The target is a pectinesterase inhibitor domain-containing protein from Linum tenue.

Target sequence: MEDLVGVSMKLTARNATRIVKRISRMLITRGAAMDPYCRHALGDCLELYADAKGELNDAAKDVFEYRDCFKANVEVSAAMDSASTCEDGFRERRYRSGHPLAVENEVFFRLTAVLLSFINMLHYN

Starting antibody Fv: VH: QVQLQQSGAELMKPGASVKISCKATGYTSRRNTIEWVKQRPGHGLEWIGEILPNFDIIHYNEKFKGKATFTADKSSNTAYMQLSSLTSEDSAVYYCARNDNKDLSSKFYWGQGTSVTVSS VL: DIKMTQSPSSMYASLGERVTITCKASQDIENFLNWFQQKPGKSPKTLIYRTTNLMDGVPSRFSGSGSGQDYSLTISSLEYEDMGIYYCLQYFKLPYTFGSGTKLEIK

The two are predicted to dock like this:
Amino acid sequence: MEDLVGVSMKLTARNATRIVKRISRMLITRGAAMDPYCRHALGDCLELYADAKGELNDAAKDVFEYRDCFKANVEVSAAMDSASTCEDGFRERRYRSGHPLAVENEVFFRLTAVLLSFINMLHYN
Amino acid sequence: QVQLQQSGAELMKPGASVKISCKATGYTSRRNTIEWVKQRPGHGLEWIGEILPNFDIIHYNEKFKGKATFTADKSSNTAYMQLSSLTSEDSAVYYCARNDNKDLSSKFYWGQGTSVTVSS
Amino acid sequence: DIKMTQSPSSMYASLGERVTITCKASQDIENFLNWFQQKPGKSPKTLIYRTTNLMDGVPSRFSGSGSGQDYSLTISSLEYEDMGIYYCLQYFKLPYTFGSGTKLEIK
Repeated sequence: MEDLVGVSMKLTARNATRIVKRISRMLITRGAAMDPYCRHALGDCLELYADAKGELNDAAKDVFEYRDCFKANVEVSAAMDSASTCEDGFRERRYRSGHPLAVENEVFFRLTAVLLSFINMLHYN
Repeated sequence: QVQLQQSGAELMKPGASVKISCKATGYTSRRNTIEWVKQRPGHGLEWIGEILPNFDIIHYNEKFKGKATFTADKSSNTAYMQLSSLTSEDSAVYYCARNDNKDLSSKFYWGQGTSVTVSS
Repeated sequence: DIKMTQSPSSMYASLGERVTITCKASQDIENFLNWFQQKPGKSPKTLIYRTTNLMDGVPSRFSGSGSGQDYSLTISSLEYEDMGIYYCLQYFKLPYTFGSGTKLEIK
């Protein structure tokens, strides 16, 4: 079980890192042509996924160094909320389809859900 | 209660370069953008560009590309603007402003300004 | 670039008078407009953000209105401390652009 948690954390953290880089690249290369709604929503998501990277790093320490699966669960849940909050930001600005992070948000949400499941299995065992 | 403190006035010769600092003191957030603005006597305000220091995202007004260069030192909460190849047209007061990019607001919190004078 | 046409360029008004300053954008800027006040020898001070919202500490006699391309700053009853130069700024698209300014003087 610890091996599955470790692989899942690594994959999830790498995915968050790729999302941060993708958002940064979009803002650098296309930011001048974006409307403020898109620039602002991407900026919110940039901060959320940067926070998620930190939360996943802390969760890894809490599982493997401190043996605290409850604290790790809280931290991964907070990271998961980054995807939901990012998605909600685009909905509030009436981007219904074709917004630039819809796929990234869905994938990250699913990765954190799987990670939470593995942490819960480790805790009860 | 973030305050911006800019470096002091500069007297410069044509062709030189100058580097203006803008230090934030107090609480800052990861989302803060530093805006740079030029004001010549009788010419109003002109946006030079912006830097988001924590992510190294920079936008220049095309008019100032090659003239202005933005950098930042996150450890000291200080942003910098370098002006190169100075001419008399670069004589102005230069402002930095903190822009809180939350909730689609663009609340500018202004530094005190830095006067640059380029002699002939 | 979005051009901001600010009017008037200067004006004289009496204490207690209602004052209106306008900015017209060269295209729809969807209310992404700020108003600033600059007193002689001082930095600009943000008065209003996103067309209608007062910054903390700004007197309630200041108000902003507008939509599309047409925006206004109103001072309901002019006070002596309101002398200075007023600027609008659009932040709908980069580069951000300011209006040319309105110098407000008291008779």

All structures and binding effects here are computed, not measured, and may be mistaken.

The first mutant combines heavy-chain N101W and D103S with light-chain F92L (numbering runs sequentially along each chain). Heavy-chain N101 and D103 make backbone hydrogen bonds to target H40, while light-chain F92 rests against target P36 and makes a backbone hydrogen bond to target R39. Applied to this binder, the replacements are predicted to be highly detrimental to binding. No reliable pose emerges, so no single change can be blamed, and the starting design remains the current lead.

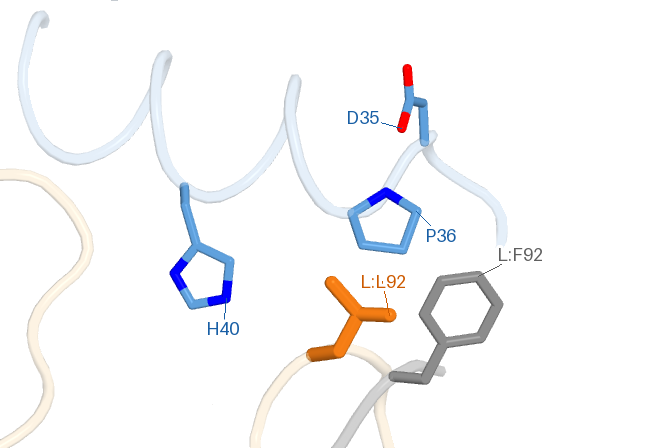
Light-chain F92L near target D35, P36 and H40, with the old side chain gray, the new one orange and target residues blue. In every panel, a dashed line is a polar contact in that particular model; the text follows the consensus of the predictions, so the two can differ.

The next mutant pairs light-chain F92L with heavy-chain I57L, where the isoleucine lies against target L27 and I28. Carrying both, the antibody is expected to be a weaker binder than the current lead. Its placement is again uncertain. F92L is common to both setbacks, which casts suspicion on it without isolating it.

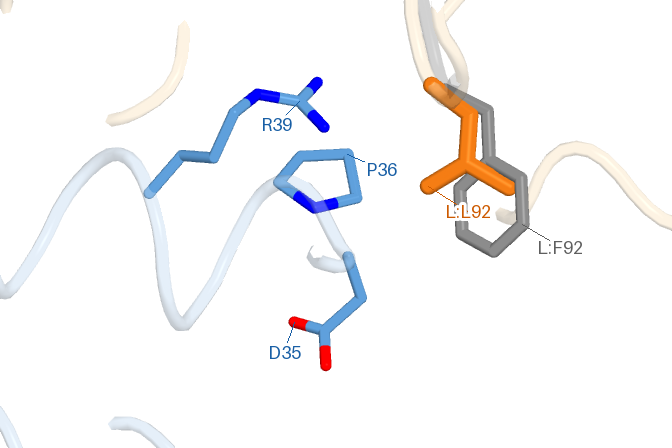
Light-chain F92L, overlaid on the earlier design's pose, near target D35, P36 and R39.

Heavy-chain N54, in CDR-H2, has no lasting contact with the target. If you make N54R, predicted binding goes up. The arginine forms salt bridges with target E47 and D51, and neighboring heavy-chain F55 gains contact with E47. A long, positive side chain reaching this acidic patch apparently outweighs the loss of heavy-chain R31 packing against target D44 and of the backbone hydrogen bond between light-chain Y91 and target R39. This mutant becomes the current lead.

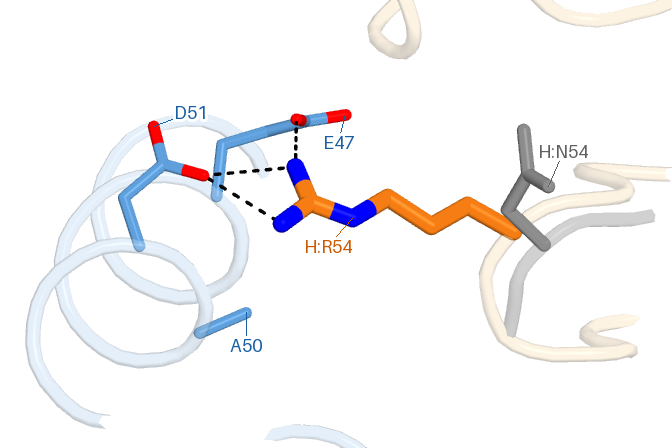
Heavy-chain N54R beside target E47, A50 and D51.

Heavy-chain L104Y comes next, together with light-chain F92I. The leucine sits against target Y37 and H40, with a backbone hydrogen bond to H40, and the phenylalanine covers target P36. Against the target, this mutant is predicted to perform worse than the current lead. The tyrosine keeps the packing, extends to target A41 and R93, and exchanges the H40 bond for one to the backbone of target G89. The isoleucine still meets P36. The lost bond or the lost ring could be responsible, but broader contact alone is evidently not enough.

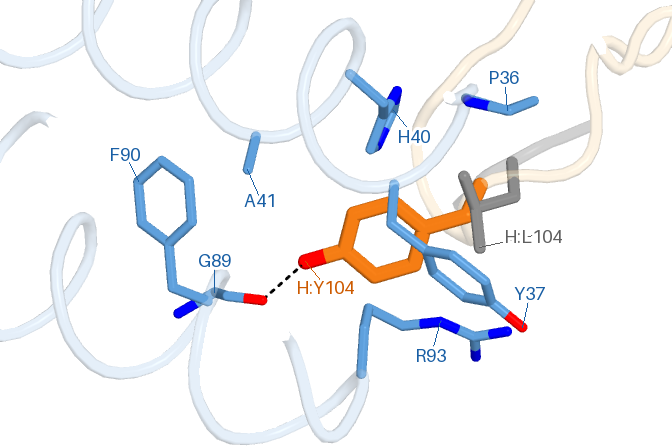
Heavy-chain L104Y among target P36, Y37, H40, A41, G89, F90 and R93.

Light-chain L94G removes a side chain that leans on target A32. With it, the antibody is predicted to bind less avidly. The glycine makes a backbone-to-backbone hydrogen bond with A32, and light-chain R50 and Y96 gain hydrogen bonds to target Y37 and R39, respectively. These probably fail to repay the lost nonpolar packing and the added loop flexibility.

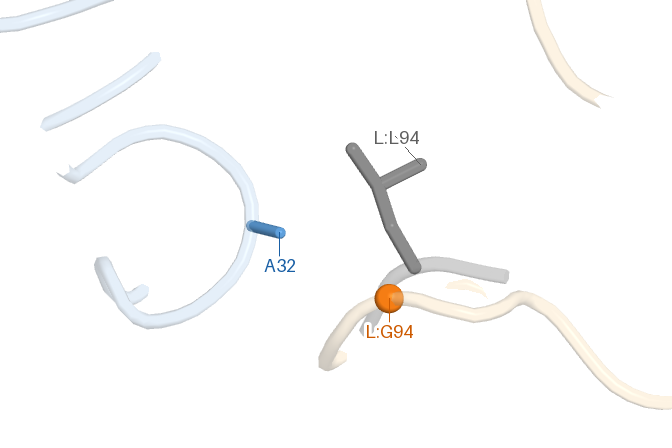
Light-chain L94G next to target A32.

Heavy-chain R54F replaces the arginine that pairs with target E47 and D51. Introducing it decreases predicted affinity. The phenylalanine finds no stable partner, and heavy-chain F55 loses touch with E47. This suggests that the position benefits from charge rather than mere bulk, so R54 stays.

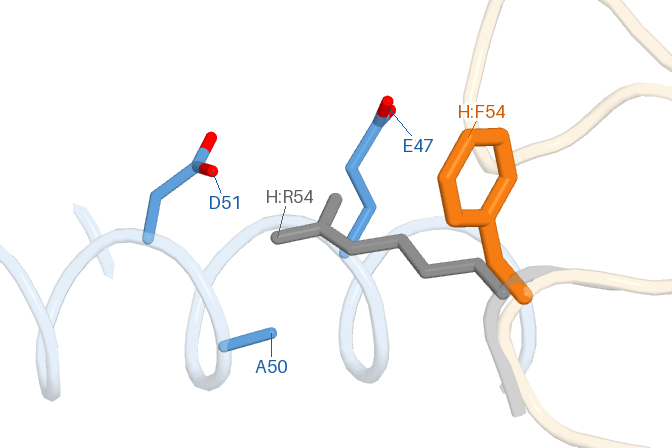
Heavy-chain R54F beside target E47, A50 and D51.

The following mutant carries heavy-chain H59Y and K102E with light-chain L94Y. The histidine hydrogen-bonds to the backbone of target L27, the lysine grazes target H40, and the leucine contacts target A32. Applied together, these replacements are predicted to benefit binding. Heavy-chain Y59 keeps the L27 bond and adds packing against target G31 and A32. Light-chain Y94 retains A32 while both lying against and hydrogen-bonding to target R39, and heavy-chain E102 makes no consistent contact. Flat rings plausibly suit the surface left open by small glycine and alanine residues, although credit cannot be divided. All three replacements enter the current lead.

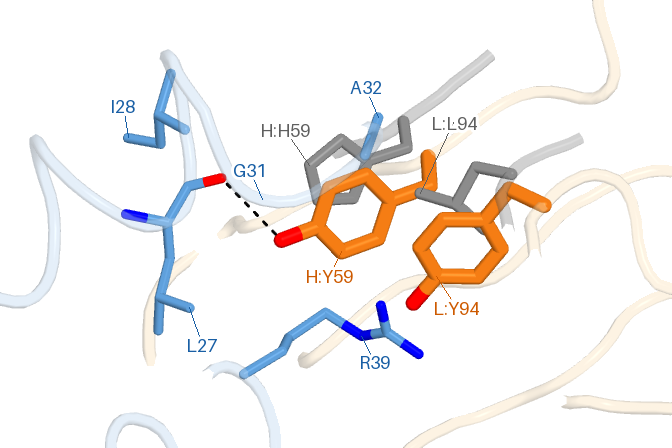
Heavy-chain H59Y and light-chain L94Y with target L27, I28, G31, A32 and R39.

Heavy-chain I57V shortens the side chain touching target L27 and I28. Carrying it, the antibody is expected to be a much weaker binder than the current lead. The valine meets target S24 and L27 but no longer I28, and heavy-chain L104 loses a contact with target R93, though light-chain Y94 gains one with target G31. This hydrophobic patch seems to need isoleucine's reach, and the earlier leucine mutant, though not a clean test, hints that shape matters too.

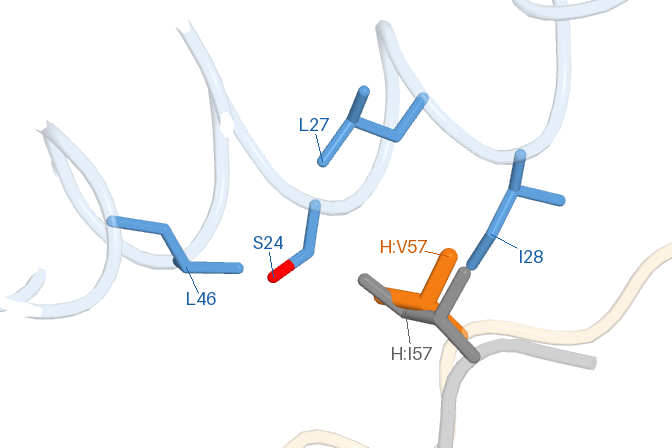
Heavy-chain I57V among target S24, L27, I28 and L46.

In the light chain, F32L, R50Y and Y94D are tried together. F32 lies against target P36 and Y37, R50 only brushes Y37, and Y94 engages target A32 and R39. If you make all three, predicted binding drops sharply. There is no dependable pose to inspect, but giving up aromatic rings that sit on the target is a plausible cause. The current lead stands.

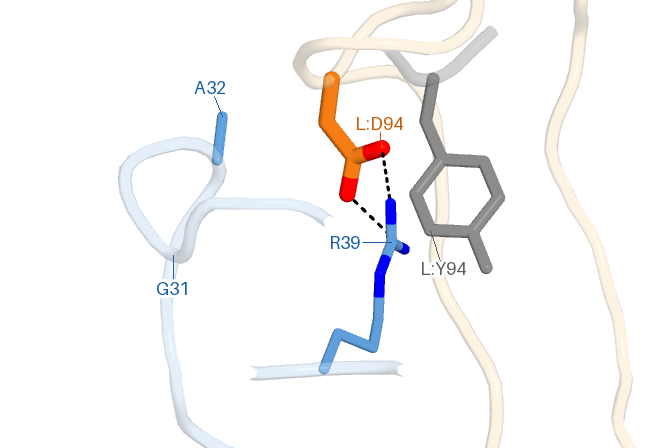
Light-chain Y94D near target G31, A32 and R39.

Heavy-chain F55V is then paired with light-chain Y91L. The phenylalanine spans target L46, E47 and A50, whereas the tyrosine by now scarcely reaches target R39. Against the target, this mutant is predicted to perform far worse than the current lead. The valine retains only L46, the leucine skims target P36 and R39, and heavy-chain R31 loses E47. Light-chain Y96 gains a hydrogen bond to R39. Reduced coverage at heavy-chain position 55 is the likeliest explanation, though Y91L may contribute.

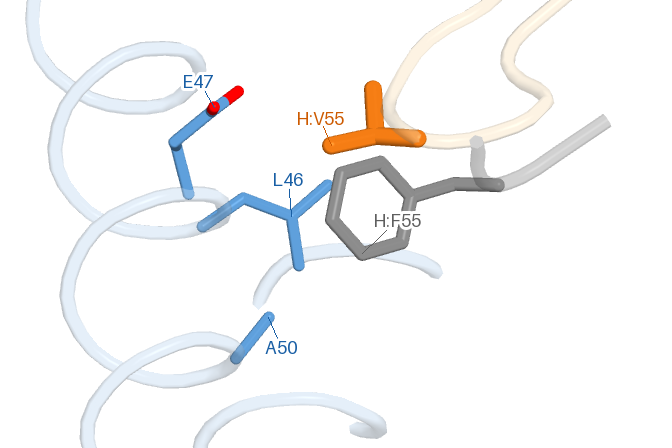
Heavy-chain F55V facing target L46, E47 and A50.

Light-chain Y91R and Y94R replace the tyrosine at the fringe of target R39 and the one that holds both R39 and target A32. With these, the antibody is predicted to bind far less avidly. The model cannot place it with confidence. Added positive charge beside R39 could be repulsive, and the Y94 ring is lost as well.

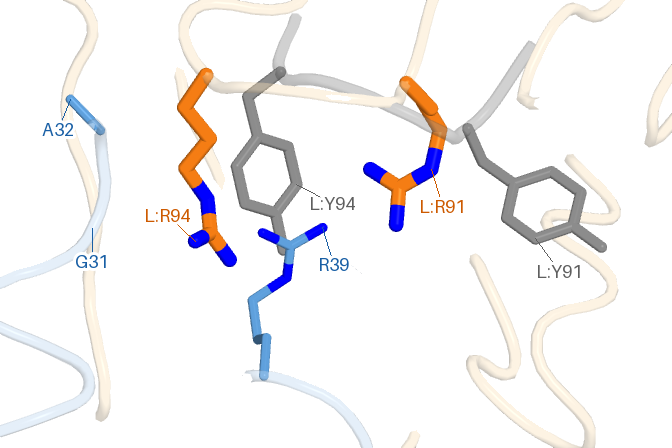
Light-chain Y94R and Y91R near target G31, A32 and R39.

Another mutant joins heavy-chain N101Q with light-chain Y96W. The asparagine has only slight contact with target H40 and D44, as does the tyrosine with target R39. Introducing the pair increases predicted affinity. The glutamine just grazes H40 and the tryptophan has no persistent target contact, so the contacts do not explain the gain. Both replacements join the current lead.

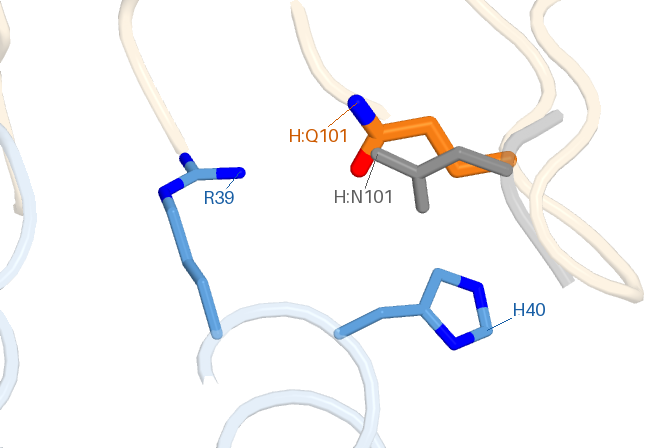
Heavy-chain N101Q near target R39 and H40.

Heavy-chain D103Q alters a residue that now only brushes target H40. Applied to this binder, it is predicted to be about neutral for binding. The glutamine settles on no target residue, suggesting that this side chain contributes little. D103 is retained.

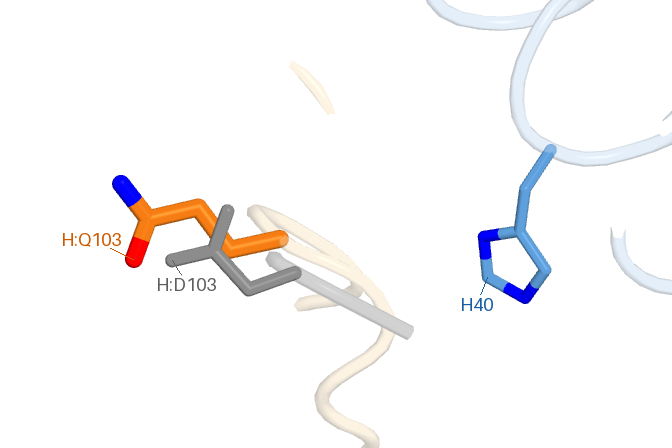
Heavy-chain D103Q near target H40.

Heavy-chain R31K replaces an arginine resting against target E47. Carrying it, the antibody is expected to bind much like the current lead. The lysine instead forms a salt bridge with target D44, and heavy-chain Q101 moves into contact with target H40. Either positive residue seems to suit this acidic stretch, and R31 is kept.

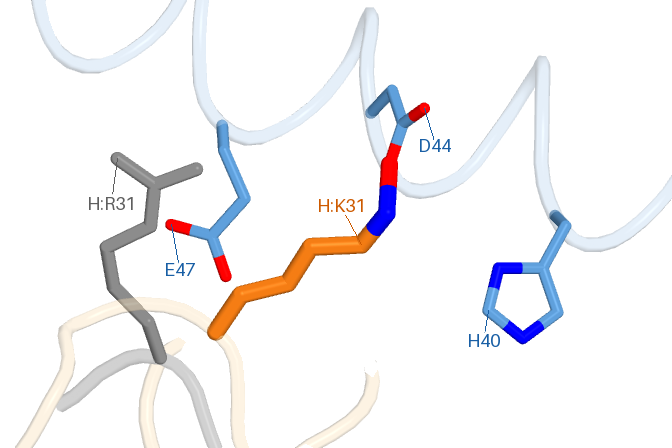
Heavy-chain R31K with target H40, D44 and E47.

The best design overall carries heavy-chain N54R, H59Y, N101Q and K102E with light-chain L94Y and Y96W. It is predicted to bind far better than the starting antibody, with a confidently modelled interface.

Final sequence: VH: QVQLQQSGAELMKPGASVKISCKATGYTSRRNTIEWVKQRPGHGLEWIGEILPRFDIIYYNEKFKGKATFTADKSSNTAYMQLSSLTSEDSAVYYCARNDQEDLSSKFYWGQGTSVTVSS VL: DIKMTQSPSSMYASLGERVTITCKASQDIENFLNWFQQKPGKSPKTLIYRTTNLMDGVPSRFSGSGSGQDYSLTISSLEYEDMGIYYCLQYFKYPWTFGSGTKLEIK

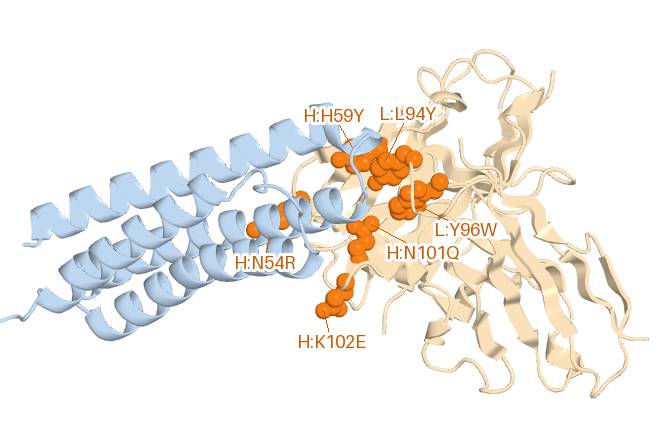
The final complex, with the target pale blue, the antibody pale orange and side chains that differ from the start shown as orange spheres.

Against this target, the predictions favor positive charge facing the acidic residues: heavy-chain R54 for target E47 and D51, and arginine or lysine at heavy-chain position 31. They favor full-sized hydrophobic side chains nearby, with heavy-chain F55 over target L46 and A50, heavy-chain I57 against target L27 and I28, and heavy-chain L104 against target Y37 and H40.

Mostly on the evidence of combined replacements, they also favor tyrosines at heavy-chain position 59 and light-chain position 94 around target G31, A32 and R39, and light-chain F32 and F92 around target P36. Avoid shrinking these packing residues, making heavy-chain position 54 nonpolar, or trading the light-chain tyrosines near target R39 for charged residues.